# Designing a minibinder against a bacterial protein adenylyltransferase

The target is a bacterial protein adenylyltransferase: MNINDFVSGSYQKGYQYQYFLPNHINHTFDWTDGTINELLEGASLKLGELNSFSRFVPNIDMFIMMHIVKEAVDSSRIEGTQTNIDEVLIAEKDIAPEKRDDQQEVKNYIAAMNNAIEELNTLPLSNRLIKNTHKILLSSVRGEHKSPGEFRQSQNWIGGASLADAVFIPPAHHELPELLSDLELFLHNDDIKIPHLIRIAIAHYQFETIHPFLDGNGRIGRLLITLYFVSSGILAKPLLYLSDFLDKNKSLYYDNLTLVRSKNDLGQWLRFFLTGVIQTAENSVLTLEKIVDLKAAIEKEKILHLGKRTKIGHEFFDQLFTKPRVTIKDVQDMTGLSTKAANDLVQAFVDQNILIETTGYQRNRVFNFAEYLQMFY

The starting binder is: MFSHTFLEKLMERFRKLFQRLMRHGVTEEQFMEVIESQMEQFGLEPTGDLEENFKKLIRYLFR

The predicted pose of the binder on its target:
């Protein structure tokens, strides 16, 4: 099917309202738009570069945590969660009480992504994996009323306060089994000869249009993109933070998805999606280069000058890439040092301008690996 | 799917990547071993040429 002939779906009568029934997507797609081909080539180039470079970064797993944190913060912010990277990286007791629920939602996102990537070693990217991921994502007290891990069995909507003033009414719940089966088949149909980047762009649109959960659809739909890149082998590690682009362009993101439904304009969605992949993949390569250079520079110019603390300083420094905001208690836990020795080590890092002290919520001393953190803002 | 211009850009980026890795002590042999390992993982036949192997790998991954 040429994308110019794409028909997104039709409205159906439900009880006292109309809902959207999307057409099935498990078929071929083709296009004549040369801009889509140029963007597809650009995105493939940048992702290939990111994946190849990452395989040569020593101890790459050390740096993955902050990429996941950034994606989780940005993806949650699209949904209105009010937190930032700094708040996610410290203990719950060290942030304001009114922000703790939002912090927990982002931590659940991080846990959901980590678990889903682990499960991809034994499960395909499937409706089962999606439901397992959703269960972790909504595992808080706030989420327990939204059927964690289960596709909805009632009507939801997007926008407005009720069905009566909704901006978009997704399919009735009895439509979900066929729609979700079609989506799952599309993700794995090797008889369809379309590029992975086009397949996941269409699949993301369809997932968000089906809107199969009571809550968390936006976050799961964005997680699906990362999981597809990992499962297909395009990325060995989850080193892309596409949600940064989507959050910075949130109005266009929502409008472009709406225009696929309302105007059958799949082409503009594909161009927008591929542009986001290009920009975020390029940024991820540059960030990794800066991280490698920063680590090497600090080791050579600062850690070697710690005298008798050089060995423990190296061990502590390596851990700062996974925990870049620390209290003295954290440093004791990370190093096994006494309170005095931990304070002395931290002071040595402050004196070398590796760590910068800030005042925490309860005036607790918090020390930041600021040069590293700046790469993710 | 991939134009001649894409292959030229790919090779330019590959050479920049390789030069950077060499500055950090990665040998051409080490680079080839990693690329060949990925190709074998996907059932691709390696050649004796690093650039051709990299082209094959990228074309496969983004097919």
């Amino acid at each position: 099917m040429n994308i110019n002939d794409f028909v997104s779906g039709s409205y159906q009568k439900g009880y006292q309202y109309q809902y959207f029934l999307p057409n099935h997507i498990n078929h071929t797609f083709d296009w004549t738009d040369g801009t889509i081909n140029e963007l597809l080539e650009g995105a493939s180039l940048k992702l290939g570069e990111l994946n190849s470079f990452s395989r040569f970064v020593p101890n790459i797993d050390m740096f993955i945590m902050m990429h996941i944190v950034k994606e989780a913060v940005d993806s949650s912010r699209i949904e209105g969660t009010q937190t930032n990277i700094d708040e996610v990286l410290i203990a719950e007791k060290d942030i304001a009480p009114e922000k703790r629920d939002d912090q927990q939602e982002v931590k659940n996102y991080i846990a959901a992504m980590n678990n889903a990537i682990e499960e991809l070693n034994t499960l395909p990217l499937s409706n089962r994996l999606i439901k397992n991921t959703h269960k972790i994502l909504l595992s808080s007290v706030r989420g327990e009323h939204k059927s964690p891990g289960e596709f909805r069995q009632s009507q939801n909507w997007i926008g407005g306060a009720s069905l009566a003033d909704a901006v978009f009414i997704p399919p009735a719940h009895h439509e979900l089994p066929e729609l979700l089966s079609d989506l799952e088949l599309f993700l794995h149909n090797d008889d369809i000869k379309i590029p992975h980047l086009i397949r996941i762009a269409i699949a993301h649109y369809q997932f968000e249009t089906i809107h199969p959960f009571l809550d968390g659809n936006g976050r799961i739909g964005r997680l699906l993109i990362t999981l597809y890149f990992v499962s297909s082998g395009i990325l060995a590690k989850p080193l892309l933070y596409l949600s940064d682009f989507l959050d910075k362009n949130k109005s266009l993101y929502y409008d472009n998805l709406t225009l696929v439904r309302s105007k059958n304009d799949l082409g503009q969605w594909l161009r927008f999606f591929l542009t986001g992949v290009i920009q975020t993949a390029e940024n991820s390569v540059l960030t990794l280069e800066k991280i490698v250079d920063l680590k090497a520079a600090i080791e050579k110019e600062k850690i070697l000058h710690l005298g008798k603390r050089t060995k423990i300083g190296h061990e502590f420094f390596d851990q700062l890439f996974t925990k870049p905001r620390v209290t003295i208690k954290d440093v004791q836990d990370m190093t096994g040092l006494s309170t005095k020795a931990a304070n002395d080590l931290v002071q040595a890092f402050v004196d070398q301008n590796i760590l910068i002290e800030t005042t925490g919520y309860q005036r607790n001393r918090v020390f930041n690996f600021a040069e590293y953190l700046q790469m993710f803002y | 799917m991939f134009s001649h211009t894409f292959l030229e850009k790919l090779m330019e980026r590959f050479r920049k990547l390789f030069q950077r890795l060499m500055r950090h002590g990665v040998t051409e042999e080490q680079f080839m071993e990693v690329i060949e390992s990925q190709m074998e993982q996907f059932g691709l036949e390696p050649t004796g040429d690093l650039e051709e192997n990299f082209k094959k790998l990228i074309r496969y991954l983004f097919r």

All structures and outcomes here are computed rather than measured, so each statement about binding is a prediction from a modelled interface.

## The middle of the interface and its charged rim

The first candidate changes phenylalanine 54 to serine in the binder's third helix, and computed binding goes down. The phenylalanine rests against target Ser52, whereas the serine variant cannot be placed reliably on the target, leaving its contacts unknown. Replacing a large ring with a small polar group probably removes packing, perhaps within the binder too. The starting design remains the baseline.

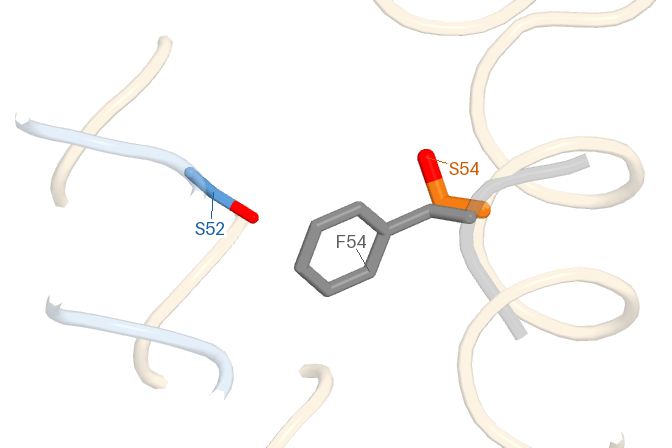
Phenylalanine 54 to serine, overlaid on the earlier pose beside target Ser52, with the old side chain gray, the new one orange and the target blue. Each close-up shows one of several predicted models, with close polar atoms joined by dashes; a bond that most other predictions lack is treated as absent in the text.

Changing glutamine 38 to aspartate, in the second helix, is predicted to stabilize the complex. The glutamine hydrogen-bonds to target Arg55, and the aspartate makes a salt bridge with it instead, so matching the arginine's positive charge is the likely benefit. The binder's N-terminal region also picks up contacts with target Trp31, Leu40 and Ser44. This candidate becomes the baseline.

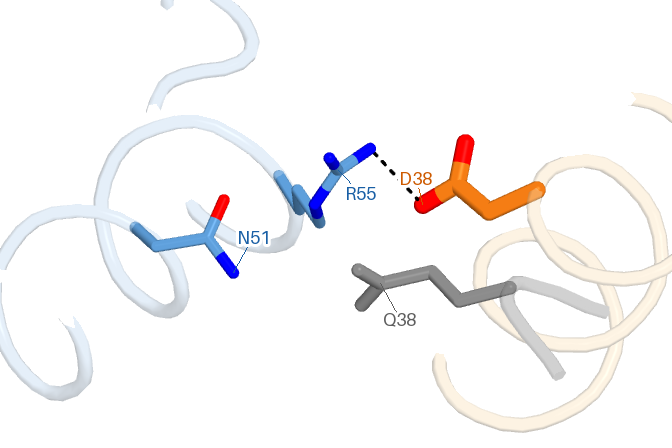
Glutamine 38 to aspartate, with target Asn51 and Arg55.

The next candidate combines arginine 20 to lysine in the first helix with isoleucine 58 to glutamine in the third, and computed binding goes up. The contacts do not explain why. Binder Arg20 forms salt bridges with target Glu289 and Asp293, while the lysine only grazes Glu289. At binder position 58, neither the baseline's isoleucine nor the glutamine holds a consistent target contact. Both mutations are carried forward, though neither can be credited alone.

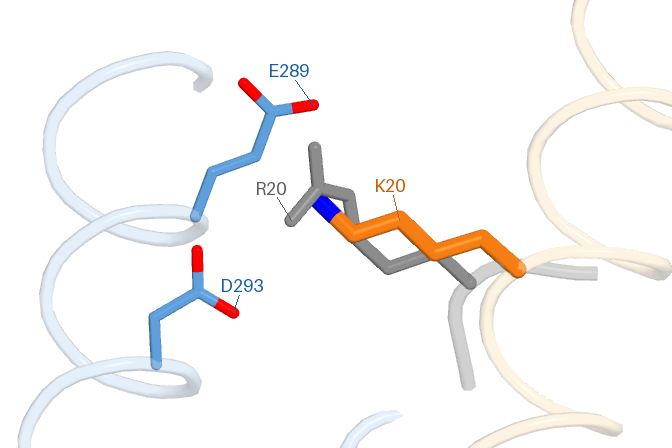
Arginine 20 to lysine, with target Glu289 and Asp293.

## The binder's two ends

At the end of the third helix, phenylalanine 62 to glutamate is predicted to destabilize the complex severely. The ring lies across target Ser44, Gly48 and Ile234, and with glutamate there is no dependable bound arrangement. That uncharged surface plausibly suits a broad hydrophobic side chain and offers little compensation for burying a carboxylate. The binder keeps Phe62.

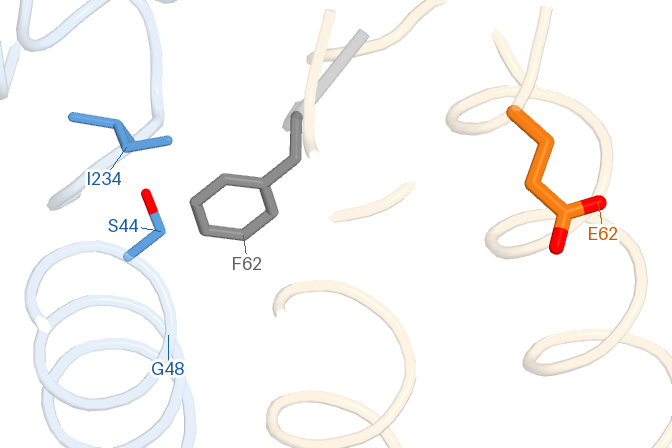
Phenylalanine 62 to glutamate, overlaid on the earlier pose, with target Ser44, Gly48 and Ile234.

With phenylalanine 6 to histidine, early in the first helix, computed binding goes down sharply. Binder Phe6 sits against target Glu41, Ser44 and Leu45, but the histidine variant's placement is too uncertain to read. Histidine is also aromatic, so the size and hydrophobicity of the phenyl ring seem to be what matter. The mutation is dropped.

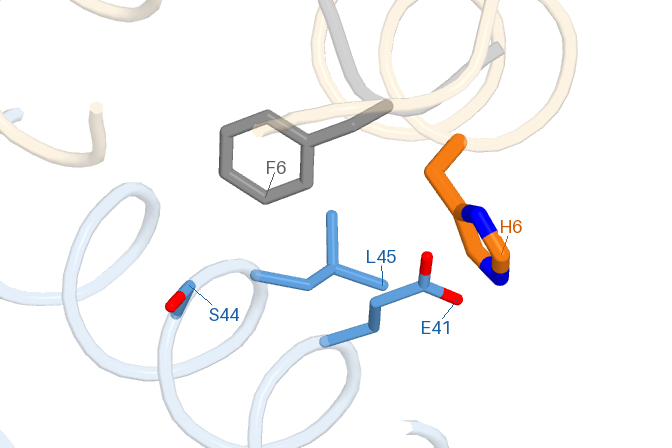
Phenylalanine 6 to histidine, with target Glu41, Ser44 and Leu45.

Pairing methionine 1 to leucine, at the N-terminus, with phenylalanine 14 to tyrosine, in the first helix, is predicted to diminish binding. The methionine nestles against target Trp31 and Pro195, whereas leucine only brushes Asn37 and Pro195. Either ring at binder position 14 meets target Phe56. The visible loss is thus at the terminus, although a cost from the added hydroxyl cannot be excluded. Neither mutation is kept.

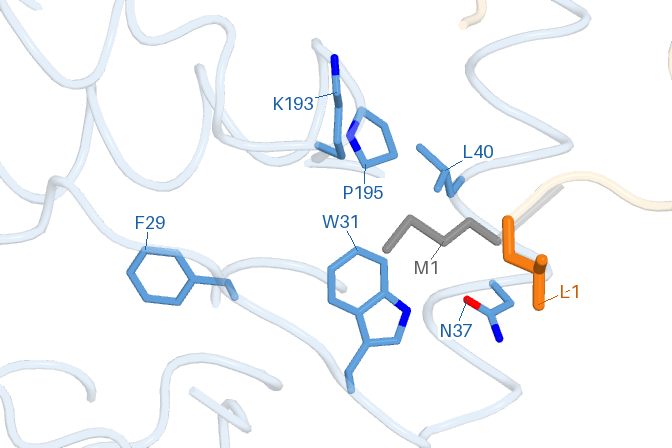
Methionine 1 to leucine, with nearby target residues including Trp31, Asn37 and Pro195.

## Along the target helix from Leu45 to Phe56

Leucine 17 to glutamine in the first helix, together with phenylalanine 54 to tyrosine in the third, leaves computed binding about the same. The leucine touches target Ser52 and Phe53; glutamine retains the Phe53 contact and hydrogen-bonds to the backbone of target Glu49. Binder Tyr54 hydrogen-bonds to target Ser52, which the phenylalanine only skims in this baseline. The new bonds may just repay the cost of taking polar groups out of water, or the mutations may offset each other. The baseline stands.

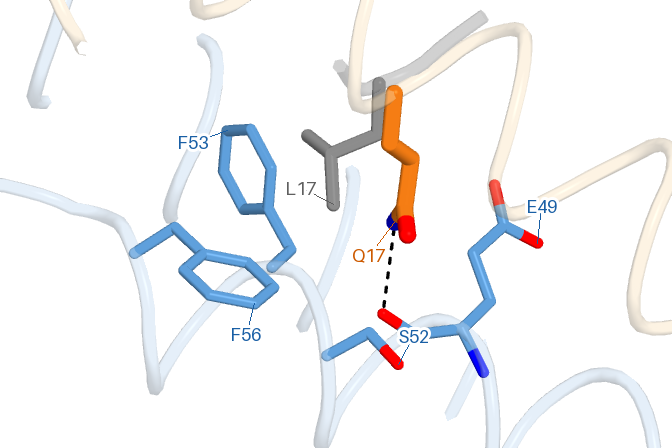
Leucine 17 to glutamine, with target Glu49, Ser52, Phe53 and Phe56.

Another candidate changes phenylalanine 14 to asparagine and, in the second helix, phenylalanine 42 to leucine, and predicted binding is essentially unchanged. Binder position 14 trades its contact with target Phe56 for a hydrogen bond to target Ser52, while binder Phe18 and Phe54 come into contact with Phe56, possibly compensating. The leucine loses the light touch that binder Phe42 has on target Ser232 and Gly233. This pair is also set aside.

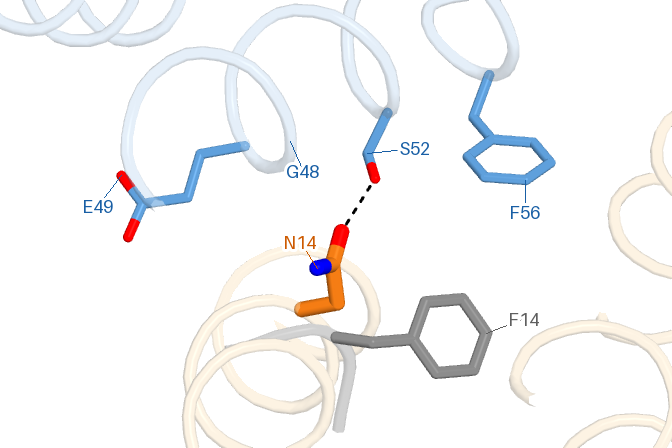
Phenylalanine 14 to asparagine, with target Gly48, Glu49, Ser52 and Phe56.

When methionine 1 to isoleucine is combined with leucine 10 to phenylalanine in the first helix, computed binding goes down. Both positions keep their target partners, Trp31 and Pro195 for the former and Leu45 and Gly48 for the latter, so the contacts offer no clear cause. The branched isoleucine or the bulkier ring may simply fit less comfortably. The baseline is retained.

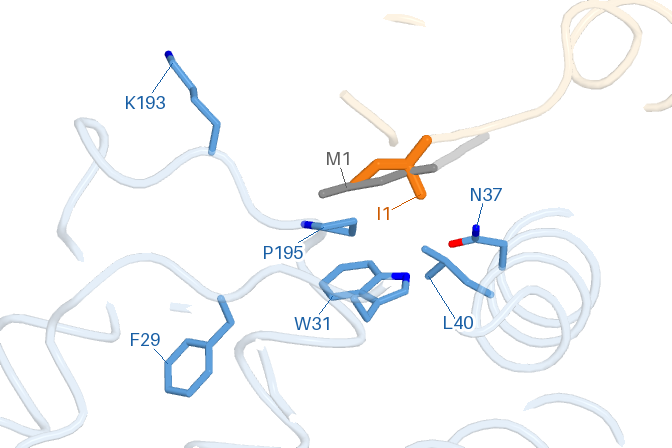
Methionine 1 to isoleucine, with nearby target residues including Trp31, Leu40 and Pro195.

Arginine 13 to isoleucine and leucine 17 to asparagine, a turn apart on the first helix, are together predicted to boost binding. The arginine makes a salt bridge with target Glu49 but also sits near the like charge of target Lys46. Isoleucine gives up both interactions and lies against target Leu45 and Glu49. The asparagine keeps leucine's contact with target Phe53 and adds a hydrogen bond to Ser52, while binder Lys20 and Leu21 also close in on Phe53. Relief of repulsion, added packing and the new bond could all contribute. Both mutations enter the baseline.

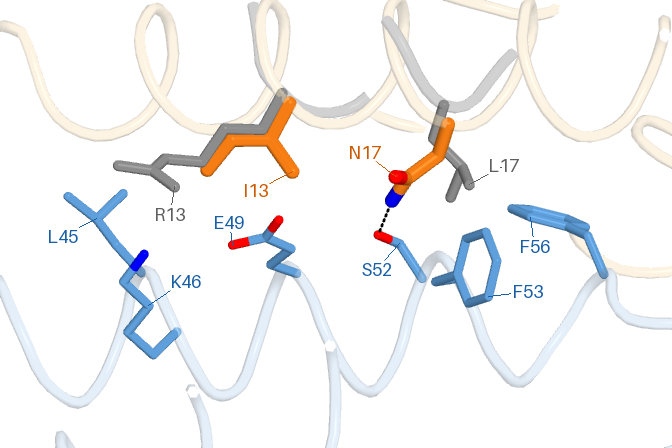
Arginine 13 to isoleucine and leucine 17 to asparagine, with target Leu45, Lys46, Glu49, Ser52, Phe53 and Phe56.

## The patch at target Trp31 and the surface at Ser52

Mutating methionine 1 to tryptophan is predicted to stabilize the complex. The indole preserves the contacts with target Trp31 and Pro195 and extends to Leu40, Lys193 and Ile194. This largely nonpolar patch appears to reward a broad side chain that can span it, which would fit the lack of gain from the candidates carrying leucine or isoleucine here. Binder Trp1 is carried forward.

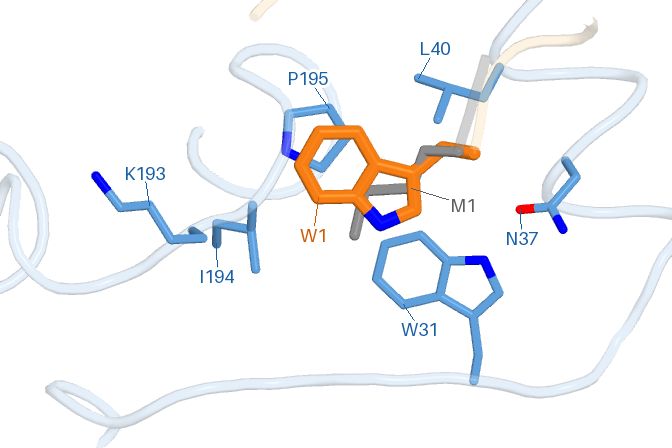
Methionine 1 to tryptophan, with target Trp31, Asn37, Leu40, Lys193, Ile194 and Pro195.

Phenylalanine 54 to tyrosine now comes on its own, and computed binding goes up. The phenylalanine leans on target Ser52, while the tyrosine makes only glancing contact with Gly48 and Ser52, without the hydrogen bond seen earlier. The gain is therefore not evident from the contacts. The same mutation brought no net change alongside binder Gln17 in an older baseline, so its effect may depend on its neighbours or may have been masked. Tyr54 joins the baseline.

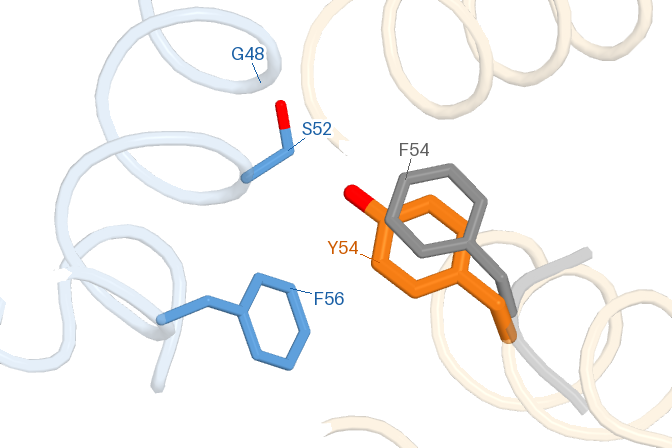
Phenylalanine 54 to tyrosine, with target Gly48, Ser52 and Phe56.

## Around target Ser44, Leu45 and Gly233

Leucine 10 to alanine, combined with phenylalanine 42 to glutamine, is predicted to diminish binding. In the baseline the leucine sits on target Leu45 and the phenylalanine on target Ser232 and Gly233, and both replacements scarcely reach those partners. The hydrogen bond from binder Asn17 to target Ser52 disappears too. Binder Phe62 gains contact with target Leu47 and Gly48, apparently too little to make up for the looser fit. Neither mutation is adopted.

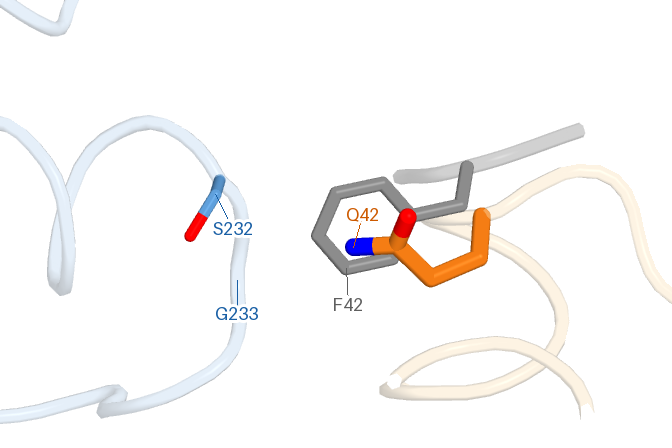
Phenylalanine 42 to glutamine, with target Ser232 and Gly233.

In the N-terminal loop, phenylalanine 2 to leucine is predicted to destabilize the complex. The ring covers target Leu40, Glu41 and Ser44, whereas leucine falls short of Ser44. Since both side chains are hydrophobic, reach and shape probably make the difference. The binder keeps Phe2.

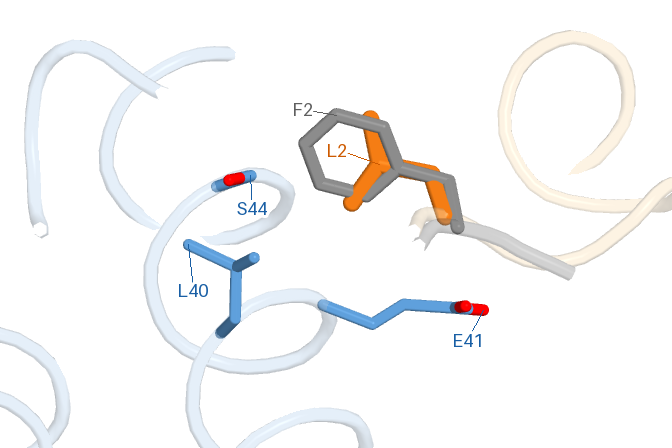
Phenylalanine 2 to leucine, with target Leu40, Glu41 and Ser44.

With leucine 10 to alanine alone, computed binding goes down. Contact with target Leu45 again becomes marginal, and binder Asn17 again loses its hydrogen bond to target Ser52. Binder Phe42 also slips off target Ser232, which suggests that the leucine helps seat more distant parts of the interface. The alanine is enough to cause a loss, so the effect of glutamine 42 in the earlier pair remains unresolved. Leu10 stays in the binder.

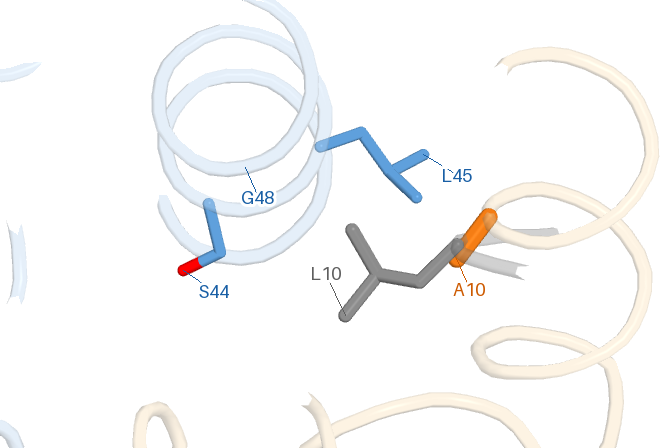
Leucine 10 to alanine, with target Ser44, Leu45 and Gly48.

## The interface as a whole

The best design carries Trp1, Ile13, Asn17, Lys20, Asp38, Tyr54 and Gln58. Its interface is modelled with confidence, and it is predicted to bind far better than the start.

Its sequence is: WFSHTFLEKLMEIFRKNFQKLMRHGVTEEQFMEVIESDMEQFGLEPTGDLEENYKKLQRYLFR

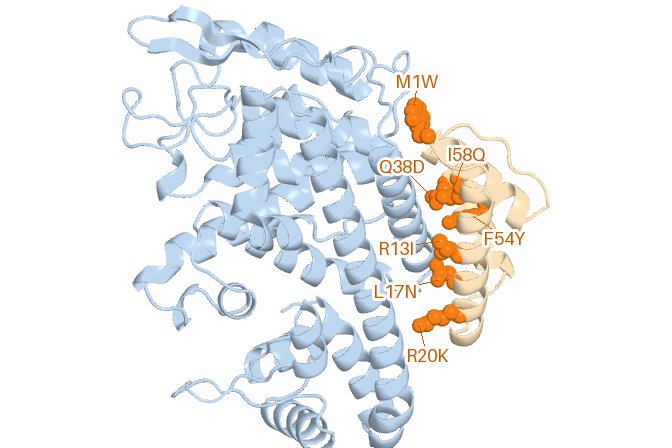
The final complex, with the target pale blue, the binder pale orange and the side chains that differ from the start as orange spheres.

The predictions favor a binder that lays large hydrophobic side chains along the target helix from Leu40 to Phe56 and the surfaces beside it. Binder position 1 does best with tryptophan, spanning target Trp31 and Pro195. Phenylalanines at binder positions 2, 6 and 62 surround target Ser44, and leucine at 10 covers target Leu45. Binder position 54 prefers an aromatic ring, with tyrosine ahead in the final setting. Target Phe56 stays enclosed by nonpolar binder residues, including Leu21, Phe31 and Val34, which are untested, and Phe14, which appears more replaceable.

Polar groups are favored where they have a specific partner. Aspartate at binder position 38 pairs with target Arg55, and asparagine at 17, tested only together with isoleucine at 13, bonds to target Ser52 and the Glu49 backbone. An extra hydrogen bond does not guarantee a predicted gain, however, and the salt bridges of binder Arg13 and Arg20 are dispensable. The predictions argue most strongly against glutamate at binder position 62 and histidine at 6, and also against smaller side chains at 2, 10 and 54.